Q: The target is a DUF3887 domain-containing protein from Pseudomonas.

Target sequence: MKLAVGVTCAMLLAMTSLARAEHLEGQVREAIEAAMQGECSEVLSTMVKASCEGQIDRMTQALSQLGPLASVEFKGNEDTPSGSAEVYQATHANGKMLWLAIKAPSGKLSMFWSPGPQ

Starting nanobody, with both chains numbered sequentially: EVQLVESGGGLVQPGGSLRLSCAASGFTFSDYAMAWFRQAPGKEREFVAESFTSDNTKYGASVVGRFTMSRDDSKNTVYLQMNSLRAEDTAVYYCAAPDKRLYFGPYIYWGQGTLVTVSS

In silico complex, binder last:
């Protein structure tokens, strides 16, 4: 069963636990799923959530055109002025989009933005 | 160099109105969403409004129905018409723009702010 083959998100995180202690796949997925519903997730830090609120209508519209979210995959790191961001590829039914994320000491995302579709 | 300059802040009585302006330079204004944020003393910065195009404006829940944002691309200027002002609207108001290179991203251009005080 293809959905049952989804060895748990915890197992996937364990399999991708390279030299880094944690990955942000779950938080990134939650933020994308909330945005698809017109909402800015509580996993976002205060300023990131405020920025999301300004852009949420456009974000929801773009994400709805990509269709249901199938997977979120860690692709590596990219240096940014705010530090080393984790890069995620979100795969939807009708396309893919990259997301960059940084986790703050609070445990919330201090960066969550997209350079756009793949 | 990108510059955003707010103006129009001041002292106003509760129930009154005020219009803020933000003049932008250093980028192709028509390509940018423009936003207003505010920060009250001792509080975190709060989203007020964003206009991506003249027909597409989003408002924060605390100001919807009372504030109207508009933009004039020929003057590289956005406006915030604030009506039915309340004491809780007292704040420094900031104009902001996101990084255009990003599809969705942080606001990276900020003005220095203009103070609005609502008091009897």
């Amino acid at each position: 069963m293809k959905l049952a083959v989804g060895v748990t998100c915890a197992m996937l995180l364990a399999m991708t636990s390279l030299a880094r202690a944690e990955h942000l796949e779950g938080q990134v997925r939650e933020a994308i799923e909330a945005a698809m519903q017109g909402e800015c997730s509580e996993v976002l830090s205060t300023m990131v959530k405020a920025s999301c609120e300004g852009q949420i209508d456009r974000m929801t519209q773009a994400l709805s055109q990509l269709g249901p979210l199938a997977s979120v995959e860690f692709k590596g790191n990219e240096d940014t002025p705010s530090g080393s961001a984790e890069v995620y590829q979100a795969t939807h039914a009708n396309g893919k989009m990259l997301w960059l994320a940084i986790k703050a000491p609070s445990g919330k995302l201090s960066m969550f933005w997209s350079p756009g579709p793949q | 160099e990108v510059q955003l300059v707010e103006s129009g802040g001041g002292l106003v009585q509760p129930g009154g109105s005020l219009r803020l302006s933000c003049a932008a330079s250093g980028f192709t204004f028509s390509d940018y969403a423009m936003a207003w944020f505010r920060q009250a003393p001792g509080k975190e910065r709060e989203f007020v409004a964003e206009s991506f195009t003249s027909d597409n404006t989003k408002y924060g829940a605390s100001v919807v129905g009372r504030f109207t944002m508009s933009r004039d691309d020929s003057k590289n200027t956005v406006y915030l018409q604030m009506n039915s002002l309340r004491a809780e609207d007292t704040a420094v108001y900031y104009c902001a723009a996101p990084d255009k290179r990003l599809y969705f991203g942080p606001y990276i251009y900020w003005g220095q702010g203009t103070l609005v005080t609502v008091s009897s």

The structures and binding effects discussed here all come from computation rather than measurement.

Is the predicted effect of P106A on affinity positive, negative or null?

A: Negative. Pro106, in the binder's CDR3, rests against target Trp113, and with alanine no reliable pose emerges. Proline probably both covers the aromatic ring and stiffens the loop. The starting design remains the parent.

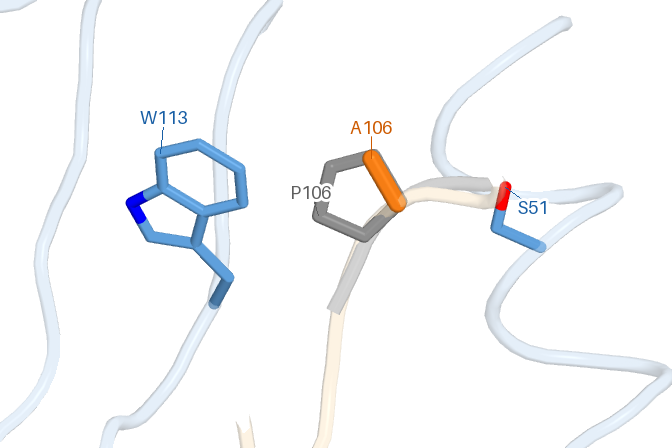
P106A near target Ser51 and Trp113, with the old side chain gray, the new one orange and target residues blue. Throughout, dashed lines are the polar contacts of just the one model drawn; the description keeps to bonds found in a majority of the models.

Q: Is the Y107K variant expected to hold onto the target as well as before?

A: No, it holds on far less well. CDR3 Tyr107 lies against Ser51 on a target helix, and the lysine variant has no dependable placement. A flexible, charged chain is presumably a poor substitute for a flat ring here.

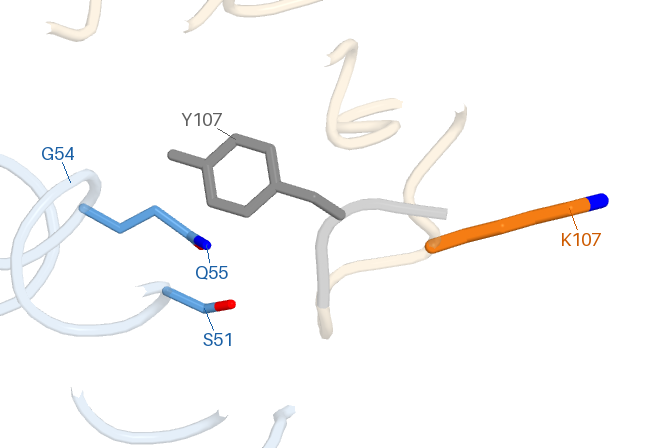
Y107K laid onto the parent's pose, with target Ser51, Gly54 and Gln55.

Q: If we make A33T, do we lose predicted affinity?

A: Yes, affinity falls. Ala33 in CDR1 only grazes target Arg58, and the threonine variant cannot be placed with confidence. The branched side chain may crowd its neighbors, but so faint a contact explains little.

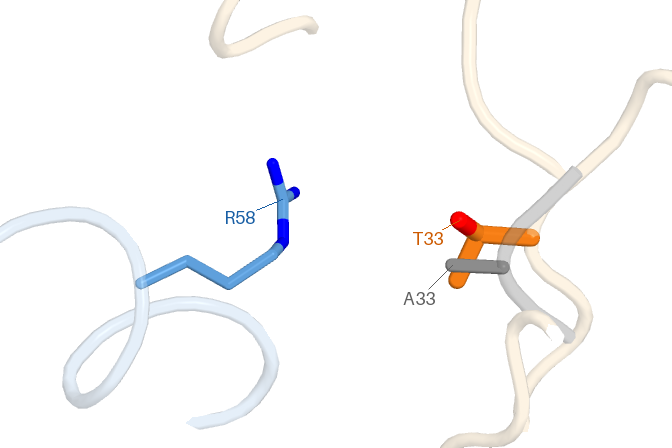
A33T beside target Arg58.

Q: Claim: the E50Q variant is a better predicted binder than the parent. Agree or disagree?

A: Disagree; it binds much worse. CDR2 Glu50 forms a salt bridge with target Arg58. Glutamine keeps the shape but drops the charge, and the pose becomes uncertain, suggesting that the charge matters. The parent is still the starting design.

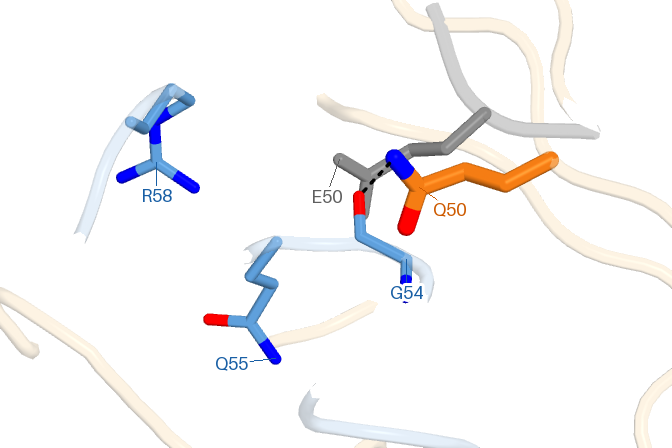
E50Q with target Gly54, Gln55 and Arg58.

Q: Does P98R have a positive, negative or null effect on computed affinity?

A: Strongly positive. CDR3 Pro98 has no lasting contact with the target, whereas arginine lies along target Gln55 and hydrogen-bonds to it. That appears to outweigh having the like charge of target Arg58 nearby.

The loop also shifts. Binder Tyr103 gains packing against target Met59, Ala62 and Ser114, while binder Phe104 leaves target Arg58 and Ala62 and loses its backbone hydrogen bond to Ser114. This design becomes the parent.

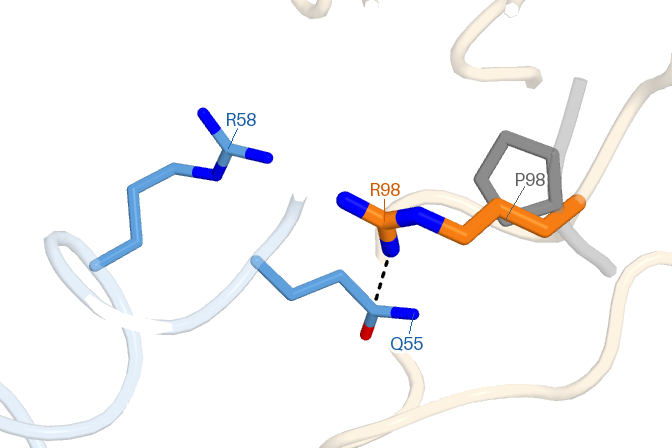
P98R with target Gln55 and Arg58.

Q: With R98W, does the modelled binder still hold on as well?

A: No, its hold is far weaker. Arg98 packs and hydrogen-bonds against target Gln55, while tryptophan yields no trustworthy pose. A broad, rigid ring probably cannot mimic arginine's slender reach and polar tip. Arg98 stays.

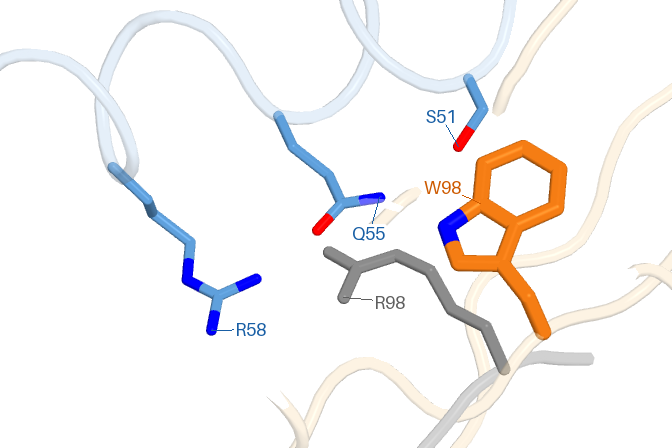
R98W with target Ser51, Gln55 and Arg58.

Q: Does L102D cost us predicted affinity?

A: Yes, it falls. CDR3 Leu102 touches Trp113 on a target strand, and aspartate does too. The contact survives, so the likely problem is chemical: a carboxylate gives up favorable contact with water to sit against a largely nonpolar ring. Leucine stays in the parent.

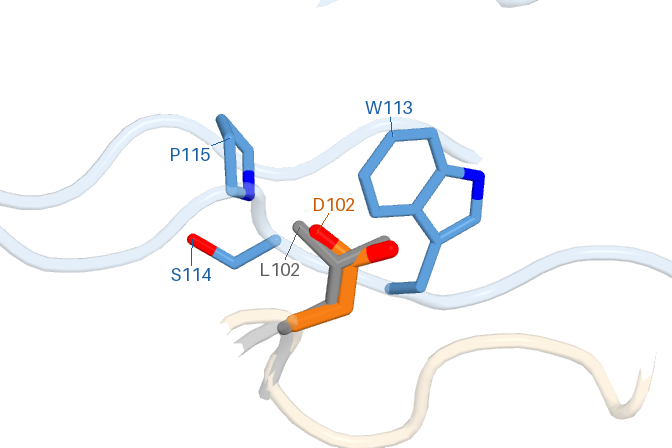
L102D with target Trp113, Ser114 and Pro115.

Q: Claim: Y103I is predicted to bind better than the parent. Agree or disagree?

A: Agree, it binds better. CDR3 Tyr103 touches target Met59, Ala62, Met97, Ser114, Gly116 and Pro117, with a backbone hydrogen bond to Ser114. Isoleucine keeps only the nonpolar patch of Met59, Ala62 and Met97.

Next door, binder Phe104 takes over the backbone bond to target Ser114 and gains Ser51, while losing Ala35, Ile56 and a backbone bond to Gln55. The compact side chain may suit the patch better and let the loop resettle. Y103I joins P98R in the parent.

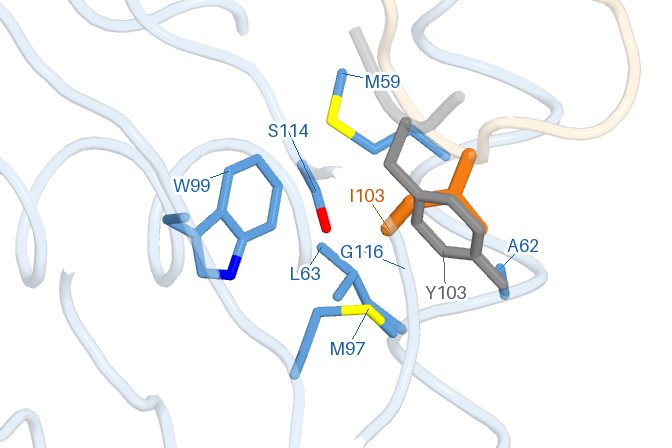
Y103I with target Met59, Ala62, Leu63, Met97, Trp99, Ser114 and Gly116.

Q: Is the modelled effect of F52W positive, negative or null?

A: Negative. CDR2 Phe52 lies against target Arg58, as does tryptophan. Aromatic faces generally pair well with arginine, but the larger ring finds no new partner, and the contacts do not account for the loss. Phe52 stays.

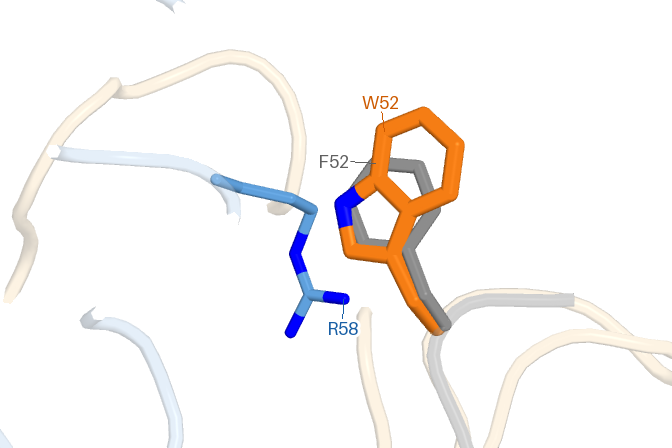
F52W beside target Arg58.

Q: Should we expect the F104L variant to hold on as well as before?

A: No, it holds on much less well. CDR3 Phe104 fills a pocket between the target's helices and strands, lined by Val48, Ser51, Cys52, Gln55, Met59, Trp99 and Phe112. Leucine keeps Cys52, Met59 and Phe112 and picks up Trp113, but loses the other packing.

Its backbone bonds to target Gln55 instead of Ser114, while binder Ile103 bonds to Ser114 and leaves target Ala62. Leucine probably underfills the pocket, and the parent keeps Phe104.

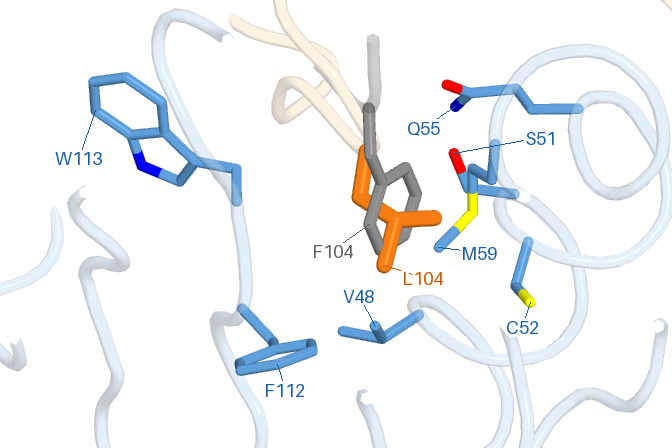
F104L with target Val48, Ser51, Cys52, Gln55, Met59, Phe112 and Trp113.

Q: If we make E50H, does computed affinity drop?

A: Yes, sharply. In this parent, Glu50 only brushes target Gly54 and Gln55. Histidine sits against Gly54 and hydrogen-bonds to its backbone, but binder Lys58 loses its packing on target Asp57.

Both replacements for Glu50 remove its negative charge, so that charge may help even without the earlier salt bridge. Glu50 stays.

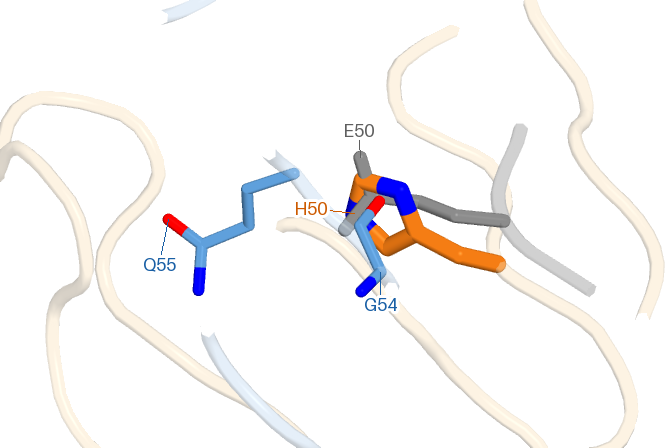
E50H with target Gly54 and Gln55.

Q: Claim: G105S makes a better binder in the predictions. Agree or disagree?

A: Disagree; it binds far worse. CDR3 Gly105 makes a backbone hydrogen bond to target Gln55, and serine preserves it. The contacts leave the drop unexplained, though the loop may need the tight space or backbone angles that glycine allows. The parent is unchanged.

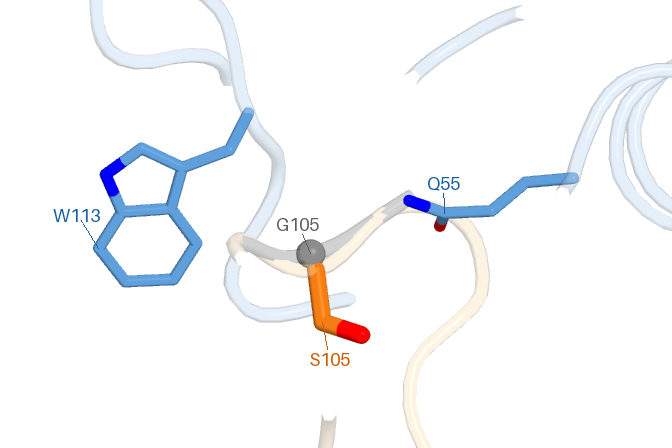
G105S with target Gln55 and Trp113.

Q: Is the expected effect of L102P on affinity positive, negative or null?

A: Positive. Leu102 now touches target Trp113 and Pro115, and proline retains only Trp113. However, binder Ile103 gains a backbone hydrogen bond to target Ser114 and packing on Gly116, and framework Phe37 reaches target Met47.

Unlike aspartate, proline keeps the Trp113 contact nonpolar, and it may hold the loop in shape for backbone pairing. The parent now carries P98R+L102P+Y103I.

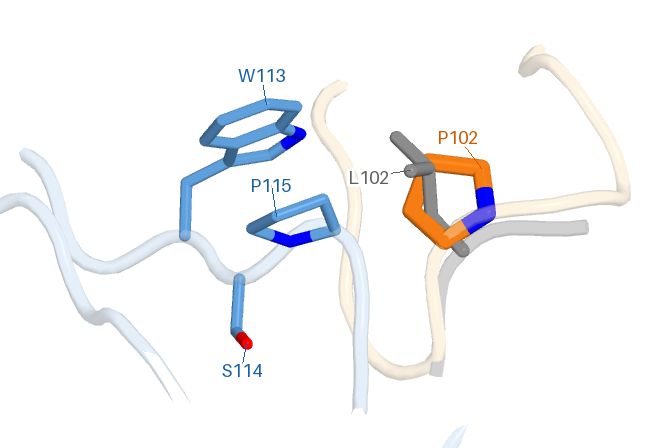
L102P with target Trp113, Ser114 and Pro115.

Q: Is the I103Y variant, which restores tyrosine, predicted to hold on as well?

A: No, far less well. Ile103 touches target Met59, Ala62, Gly116 and Pro117 and pairs with the Ser114 backbone. Tyrosine trades Met59 for Met97 and loses that pairing, while binder Phe104 loses target Val48.

Isoleucine is favored with either leucine or proline before it, which suggests that the bulkier ring seats the loop less well. Ile103 stays.

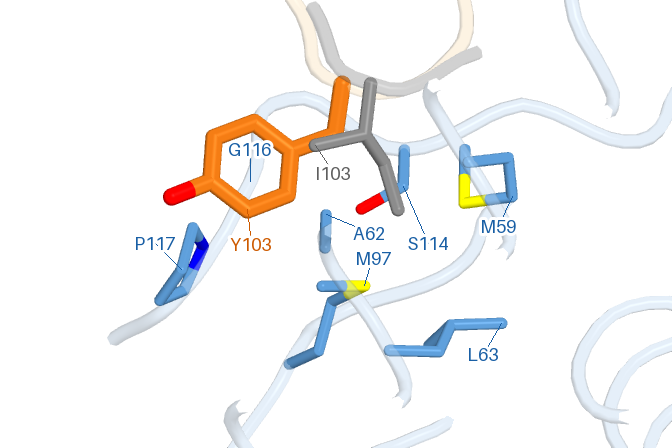
I103Y with target Met59, Ala62, Leu63, Met97, Ser114, Gly116 and Pro117.

Q: If we make F104W, do we lose modelled affinity?

A: Yes, a great deal. Tryptophan keeps Phe104's backbone bond to target Ser114 and its contacts with Cys52, Met59, Trp99 and Phe112. It reaches target Leu44 and Trp113 but gives up Val48, Ser51 and Gln55. Since smaller leucine also fares badly, the pocket seems matched to phenylalanine, which stays.

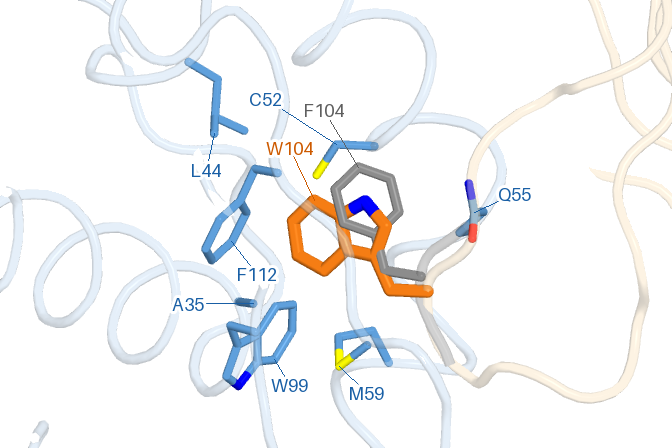
F104W with target Ala35, Leu44, Cys52, Gln55, Met59, Trp99 and Phe112.

Q: Claim: the Y107R variant outdoes the parent in predicted binding. Agree or disagree?

A: Disagree; it binds much worse. Tyr107 still rests on target Ser51, and arginine, like lysine, leaves the pose unresolved. The site may need the ring or disfavor positive charge; these mutations cannot separate the two. Tyr107 stays.

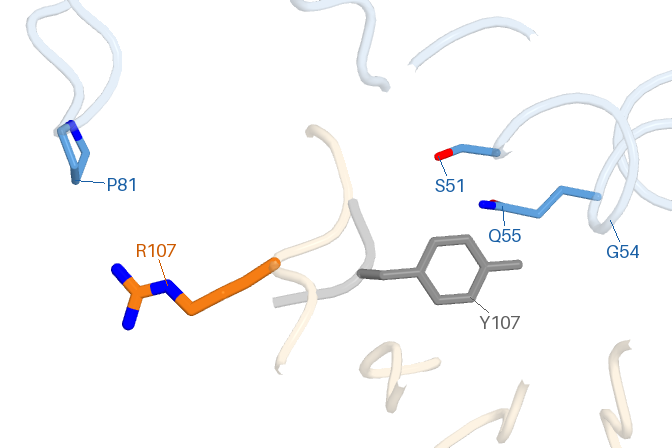
Y107R laid onto the parent's pose, with target Ser51, Gly54, Gln55 and Pro81.

Q: Which design is best overall?

A: P98R+L102P+Y103I, which has a confidently modelled interface and is predicted to bind far better than the starting nanobody.

Final sequence: EVQLVESGGGLVQPGGSLRLSCAASGFTFSDYAMAWFRQAPGKEREFVAESFTSDNTKYGASVVGRFTMSRDDSKNTVYLQMNSLRAEDTAVYYCAARDKRPIFGPYIYWGQGTLVTVSS

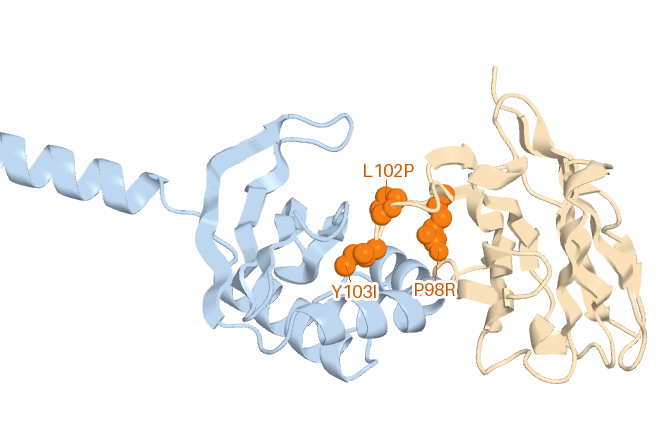
The final complex, with the target pale blue, the binder pale orange and side chains that differ from the start as orange spheres.

Q: What does this target want from a binder?

A: The predictions favor a closely fitted CDR3, with Phe104 in the pocket around target Cys52, Met59, Trp99 and Phe112. Compact, nonpolar Ile103 covers target Met59 and Ala62, and both binder residues pair with the target's Ser114 backbone. Prolines at binder positions 102 and 106 suit target Trp113, Arg98 and Gly105 engage target Gln55, and Tyr107 covers target Ser51.

Outside that loop, the predictions favor keeping the binder's small Ala33, acidic Glu50 and Phe52, the last against target Arg58. Binder Lys58 forms a salt bridge with target Asp57, and framework Phe37, Glu44, Arg45, Phe47 and Trp110 cover the helical surface from target Thr46 to Gly54, though these positions are untested.

On the binder, the predictions disfavor removing the charge at 50, bulkier rings at 52, 98 or 103, aspartate at 102, resizing Phe104, replacing Gly105 or Pro106, and basic side chains at 107.